# Designing a minibinder for a Cellulophaga Formin 2 domain-containing protein

The starting design is a 94-residue minibinder that lays its fourth strand along a strand of the target, a Formin 2 domain-containing protein from Cellulophaga. The target sequence may represent just one domain of that protein.

Target: MALRIDHINNFMEVKGNLNSQNMKALKSHIDYYLKGNEKLILSLDNVNNIMYSSAKQLEQLYIKVAKNNKVLAIVGQENKQIASIMEMSNTSYIFSNDRV

Starting design: GITIVLLVPDGIDVNEVIKYLPPGATLFIFPRSMLKEVVRELLERAEEYLPDDDSVVILVIPELLPGSGDIKLTFVYFQSKEEIEEYLKEIESQ

The predicted pose of the binder on its target:
């Protein structure tokens, strides 16, 4: 299944499977949006699967955005389909607890 | 390389959508009504648009949301001919 992203204003919802190839494209999309904006909310609630390497790439993007004084707010901590990979890769800490 | 295929419905200003698209990609713009025809062409010429593992075709479908006037952008990332074919079957069943 092809990766799908719904983008409305400062909110992106990701659907499908995250792998190393489409993570590159997603990174470019997020980087470009944040050049002109201060904050992006990225939802992984509907992601079916994430590769270990993709979880590490996402972590690096999160760190890079924070170093640039911008906000990438990642939600989806309750998504059981990715929780094991995020825990095994030590990347679960990047999830935001802010729901408001 | 990255190829972006933008399918614009009536009532949406292309300039409002282009600002969400990364520069440096090859960009094609078609009316939304041509969605099936465009995806059939992408499938037929998939090896031209996806010559290697670093290539992606991104289908972008804007939609004007009722009530708010916000624009929702749906992005579909094709990395293989099989993904294009699967998507075409999906939209042809609608």
């Amino acid at each position: 299944m092809a990766l799908r992203i719904d983008h409305i204003n400062n909110f992106m919802e990701v659907k499908g499977n995250l792998n190393s190839q489409n993570m590159k494209a997603l990174k470019s999309h997020i980087d470009y949006y944040l050049k002109g904006n201060e904050k992006l909310i990225l939802s992984l609630d509907n992601v079916n699967n994430i590769m270990y390497s993709s979880a590490k790439q996402l972590e690096q993007l999160y760190i890079k955005v924070a170093k640039n004084n911008k906000v990438l707010a990642i939600v989806g901590q309750e998504n059981k389909q990715i929780a094991s990979i995020m825990e095994m890769s030590n990347t679960s800490y990047i999830f935001s607890n802010d729901r408001v | 390389g990255i190829t972006i295929v933008l399918l614009v419905p009536d009532g949406i200003d292309v300039n409002e959508v282009i600002k969400y698209l990364p520069p440096g990609a090859t960009l094609f713009i078609f009316p939304r009504s041509m969605l099936k025809e465009v995806v059939r062409e992408l499938l037929e010429r998939a090896e031209e648009y996806l010559p290697d593992d670093d290539s992606v075709v991104i289908l972008v479908i804007p939609e004007l949301l009722p009530g708010s006037g916000d624009i929702k952008l749906t992005f579909v990332y094709f990395q293989s001919k099989e993904e294009i074919e699967e998507y075409l079957k999906e939209i042809e069943s609608q």

All structures here are computer models, and every change in binding comes from prediction, not experiment.

The backbones of binder residues L73, F75 and Y77 hydrogen-bond to those of target residues H7, I5 and L3. The binder's third helix covers the target's N-terminus and R4, while its loops reach target residues including Q21, N22 and Y32. Each round tests a mutation against the baseline, the best design so far.

## The paired strand

What does V76→I do in the binder's fourth strand? It is predicted to be harmless, with no gain either. Isoleucine rests against the target's R4 just as valine does. Both are branched side chains suited to strands, and the extra carbon finds no new partner. Elsewhere, binder Y20 slips off target Y33.

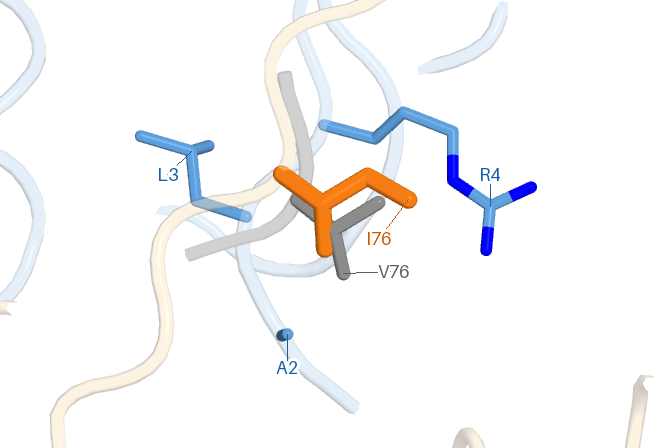
V76→I beside target A2, L3 and R4, with the old side chain in gray, the new one in orange and target residues in blue. Each close-up shows one of several predicted models, with close polar atoms joined by dashes; some don't hold up in repeat predictions, and the text doesn't count them.

What happens with Y77→R, one place along? This mutation is predicted to be very harmful. Tyrosine packs against target L3, I5 and A25 and hydrogen-bonds to H29. Arginine keeps the backbone bond to L3, but its side chain touches only A25, and binder Q79 also loses its hydrogen bond to target N22. A flexible, charged chain is probably a poor substitute for a ring in this largely nonpolar spot.

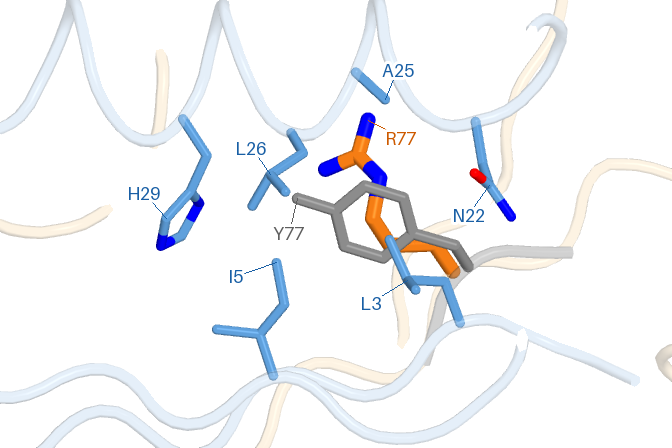
Y77→R among target L3, I5, N22, A25, L26 and H29.

## A loop and the third helix

How does D53→E fare in a binder loop? The longer acid is predicted to be harmless, and the baseline stays. Either residue hydrogen-bonds to target Q21 through its backbone, which may be why side-chain length makes little difference. Binder Y77 stops packing on target L3 in this model, at no evident cost.

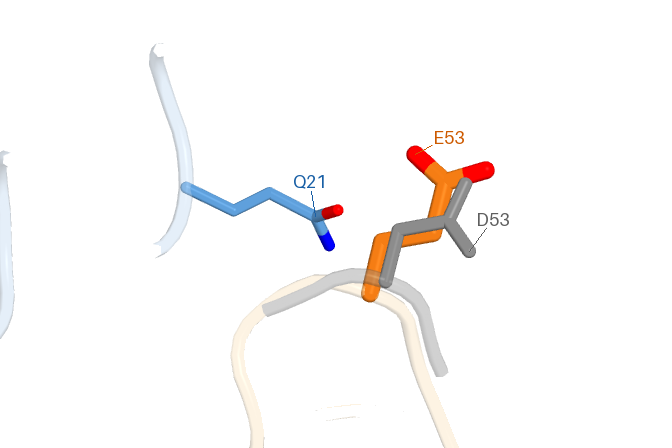
D53→E near target Q21.

What about E86→D in the binder's third helix? The prediction is again a harmless change. Glutamate hydrogen-bonds to the backbone of target M1, whereas the shorter aspartate makes no lasting contact. That bond to the very end of the target chain appears dispensable.

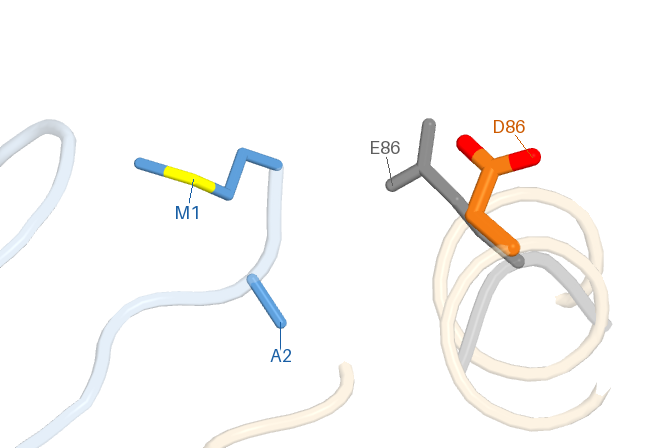
E86→D near target M1 and A2.

What comes of E83→A in the same helix? It is predicted to be harmful. Glutamate lies against target A2, and alanine is too short to take its place. Around target R4, binder Y87 loses contact and T74 gains it. The likeliest cost is the lost cover over A2, a reminder that a charged side chain can also contribute by packing.

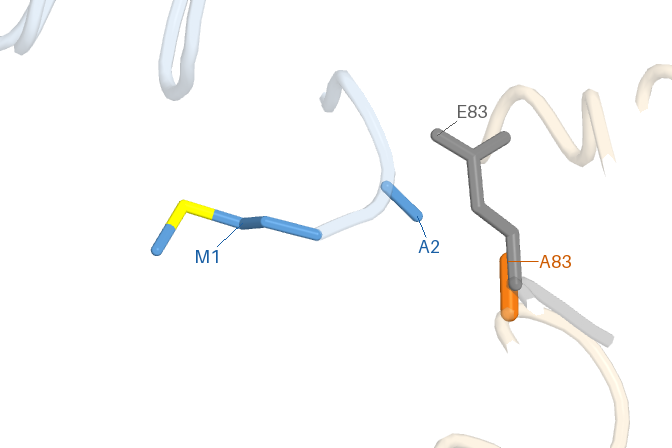
E83→A near target M1 and A2.

## The strand and the loops around it

How does the design respond to K72→M in the fourth strand? This round is predicted to be harmless, without improving on the baseline. Lysine packs on target D6 and I8 and forms a salt bridge with D6. Methionine keeps the packing but has no charge to offer, while binder D70 gains contact with target I8 and F75 with H7. Either the salt bridge is worth little or the added packing offsets its loss.

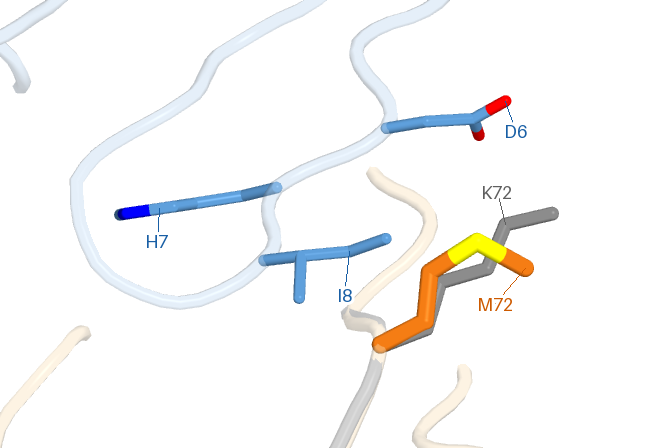
K72→M beside target D6, H7 and I8.

And L73→F, next door? Phenylalanine is predicted to be harmless here. Like leucine, it meets the target only through a backbone hydrogen bond with H7. The ring adds nonpolar bulk without finding any target surface to cover, and the baseline is unchanged.

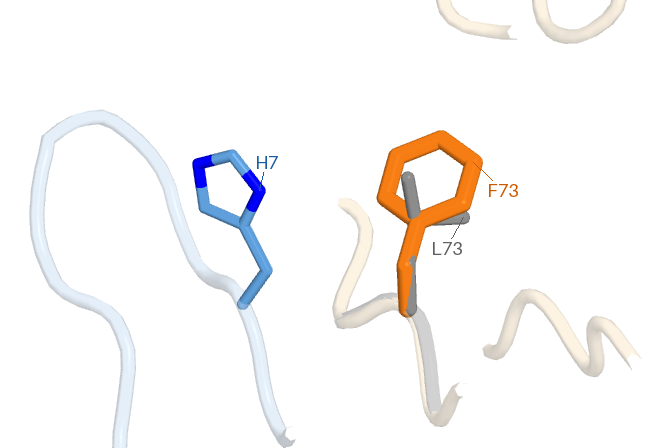
L73→F opposite target H7.

What follows from Y20→D in a binder loop? The mutation is predicted to be harmless. Tyrosine packs on target H7 and Y33, while aspartate only grazes Y32. The backbone of binder L21 gains a hydrogen bond to target Y32, and binder Q79 loses its bond to N22. Since a small acid can replace the ring, this packing seems to contribute little.

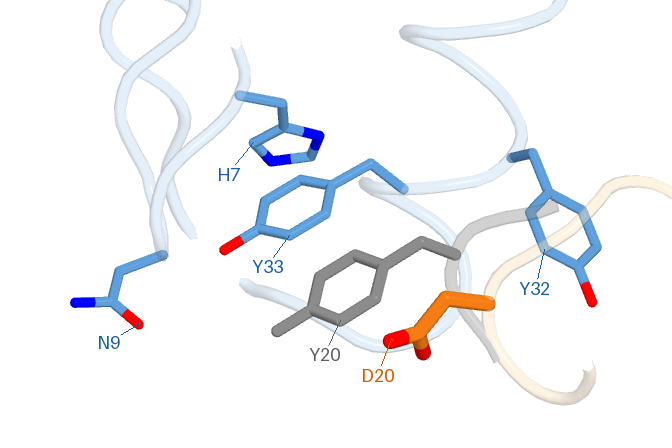
Y20→D near target H7, N9, Y32 and Y33.

What does D53→S do in its loop? Serine, too, is predicted to be harmless. The backbone hydrogen bond to target Q21 gives way to a faint touch. Taken with the glutamate result, this suggests that neither the bond nor the negative charge matters much at binder position 53.

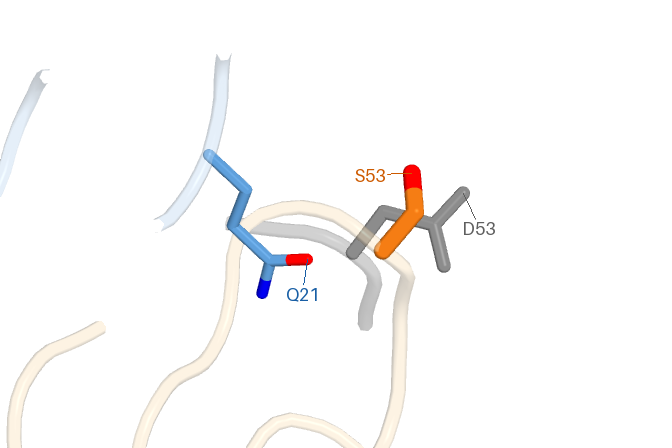
D53→S near target Q21.

How does V76→F play out on the paired strand? Overall it is predicted to be harmless, and it is not kept. Phenylalanine packs on target R4 as valine does, but the surroundings shift. Binder Y87 leaves R4, the E90 salt bridge to it breaks, T74 moves into contact, and K72 brings a like charge close by. R4 appears to accept several arrangements of neighbors.

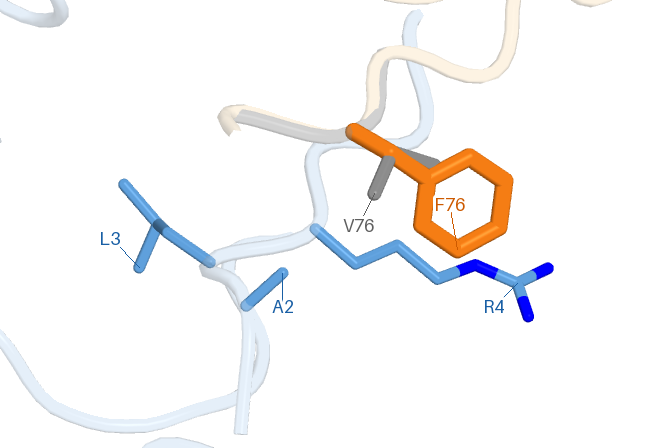
V76→F beside target A2, L3 and R4.

What is the effect of Q79→R, in the loop just past the strand? It is predicted to be helpful, and this design becomes the baseline. Glutamine packs on and hydrogen-bonds to target N22. Arginine instead lies against Q21 and hydrogen-bonds to its backbone. A longer, positively charged side chain seems to suit this end of the target helix, perhaps because it can reach Q21. Binder Y20 loses its contact with target Y33 along the way.

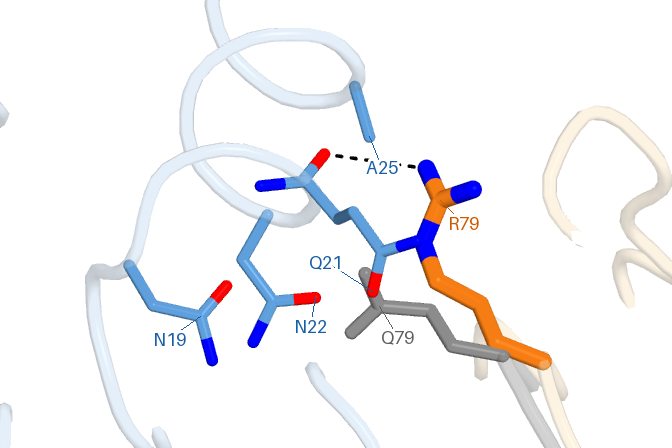
Q79→R near target N19, Q21, N22 and A25.

## The edges of the site

What does L65→M do in the binder's third strand? Against the baseline that now carries R79, it is predicted to be harmless but no better. Leucine and methionine both pack on target I8. They are nonpolar and similar in size, so either plausibly provides the cover that this isoleucine needs.

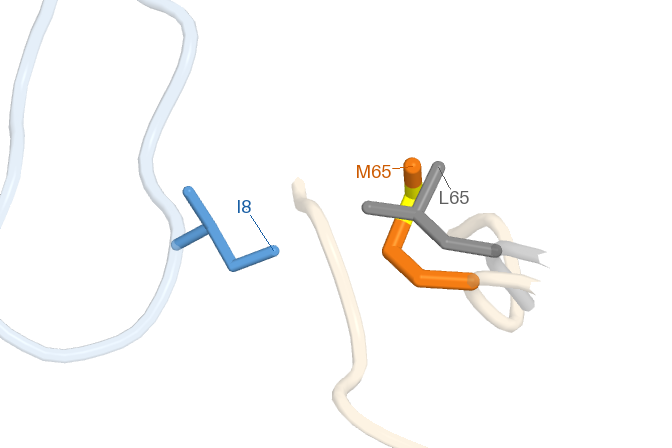
L65→M beside target I8.

How about the charge reversal K19→E in a binder loop? The models rate it harmless, and lysine stays. Lysine only brushes target Y32, while glutamate hydrogen-bonds to it through the backbone. That bond does not involve the new charge, and it brings no predicted benefit at this margin of the site.

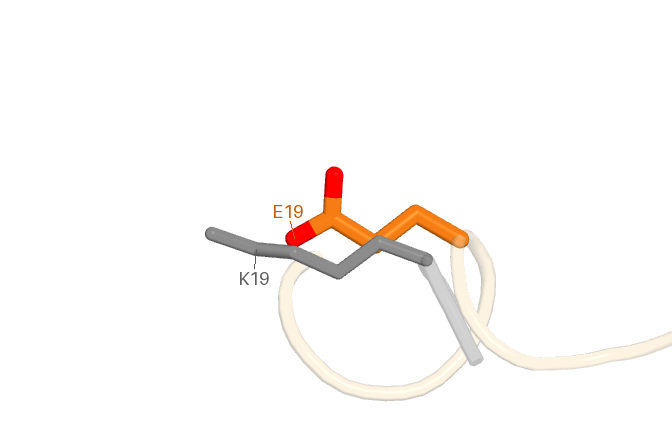
K19→E, with no target residue close enough to be drawn.

## The strand's end and its surroundings

What happens with Y77→W in the fourth strand? Tryptophan is predicted to be very harmful. It retains the backbone bond to target L3 and the packing on L3, I5 and A25, but loses the hydrogen bond to H29. Binder R79 also loses its bond to the backbone of target Q21, though E83 gains contact with M1.

Both arginine and tryptophan at position 77 give up the H29 bond and disturb binder residue 79. This suggests that the site depends on tyrosine's particular shape and hydroxyl, and that aromatic packing alone is not enough.

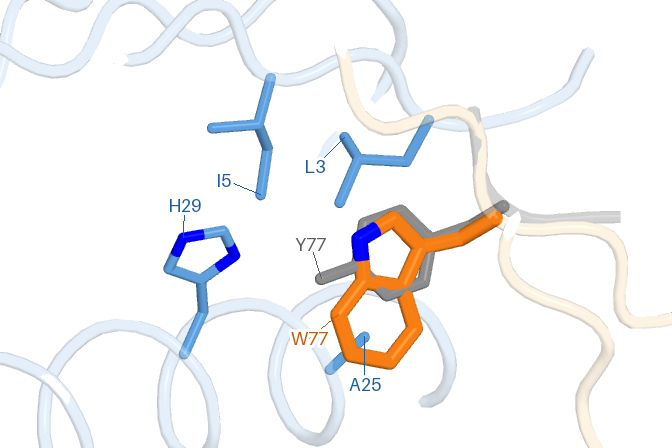
Y77→W among target L3, I5, A25 and H29.

How does the neighboring F78→M turn out? It is predicted to be harmful. The phenylalanine ring packs on target A2, while methionine has no stable contact with the target. A broad, rigid ring probably covers the small alanine better than a flexible chain can. As with E83→A, losing contact with A2 accompanies a poorer prediction.

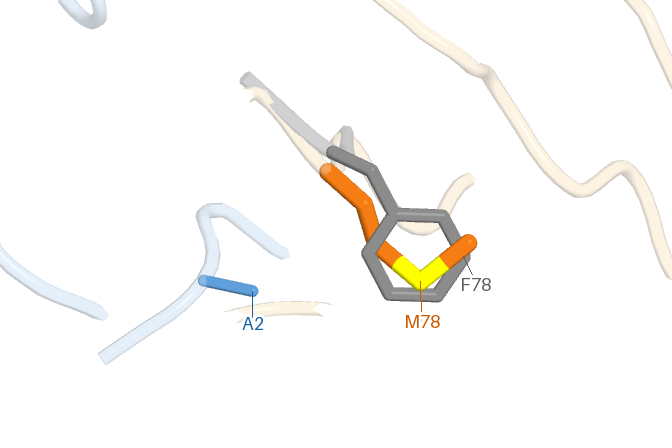
F78→M near target A2.

What about L42→I in the binder's second helix? This swap is predicted to be harmless and is not carried forward. Neither residue makes a sustained contact with the target, so exchanging one nonpolar isomer for the other leaves the interface as it is.

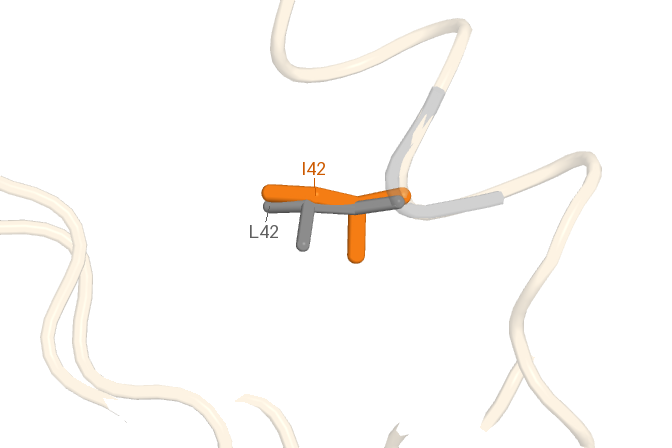
L42→I, with no target residue near enough to appear.

What does R79→K do in the loop after the strand? Lysine is predicted to be harmless, about level with arginine, which stays in the baseline. It still packs on target Q21 but lacks the hydrogen bond to that residue's backbone. The advantage over glutamine therefore probably comes from what lysine and arginine share: length, positive charge and packing on Q21.

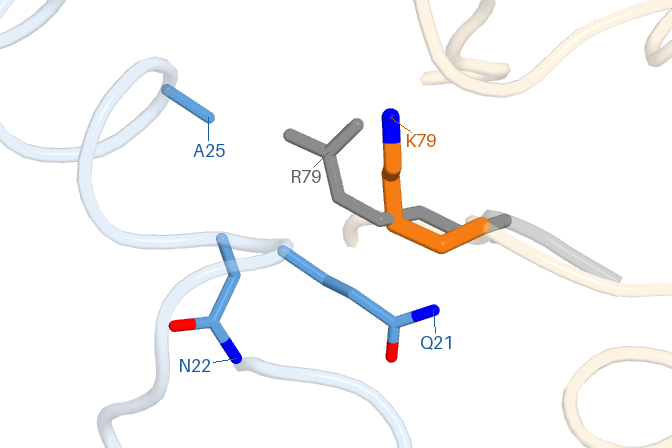
R79→K near target Q21, N22 and A25.

What comes of L73→E in the fourth strand? The mutation is predicted to be helpful and joins R79 in the baseline. Glutamate makes the same backbone hydrogen bond with target H7 as leucine, and its side chain adds no direct contact. Elsewhere, binder Y20 settles on target Y32 and E83 on M1, while Y77 stops packing on I5. These contacts do not clearly explain the gain. An acid may suit the neighborhood of H7 better than leucine or phenylalanine does, but that is conjecture.

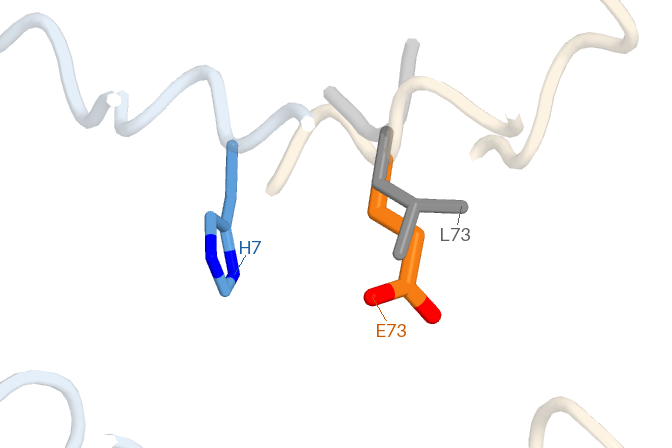
L73→E opposite target H7.

## What the target wants

The best design overall carries Q79→R and L73→E. It is predicted to bind better than the start, and its interface is modelled with confidence.

Final design: GITIVLLVPDGIDVNEVIKYLPPGATLFIFPRSMLKEVVRELLERAEEYLPDDDSVVILVIPELLPGSGDIKETFVYFRSKEEIEEYLKEIESQ

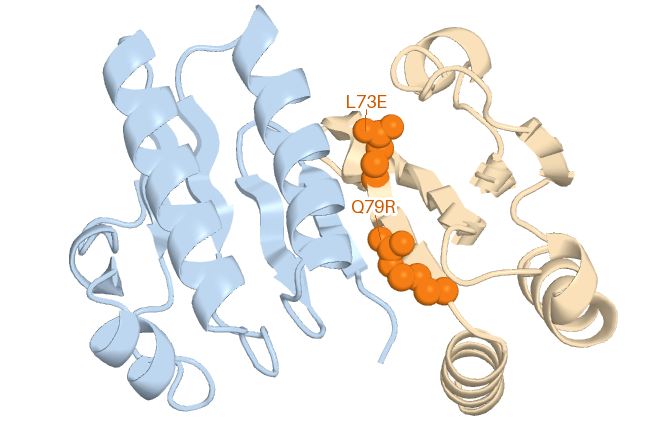
The whole final complex, with the target in pale blue, the binder in pale orange and the side chains that differ from the start as orange spheres.

The predictions favor a binder strand whose positions 73, 75 and 77 pair with the backbone of target H7, I5 and L3. The most sensitive position tested is binder 77, where tyrosine fits between the target's strand and helix and hydrogen-bonds to H29. Target A2 is best kept covered, by a ring at binder position 78 and a side chain with glutamate's reach at 83. A long, positive residue is favored at binder position 79, against target Q21, and glutamate is favored at 73 for reasons that remain unclear.

There is more freedom elsewhere. Binder position 76 accepts several nonpolar residues against target R4, and 65 takes leucine or methionine against I8. The substitutions tried at binder positions 19, 20, 42, 53, 72 and 86 make little predicted difference, even when a salt bridge or hydrogen bond is lost. The changes to avoid, according to the predictions, are replacing binder Y77 with a charged chain or a larger ring, and removing the packing of F78 or E83 on target A2.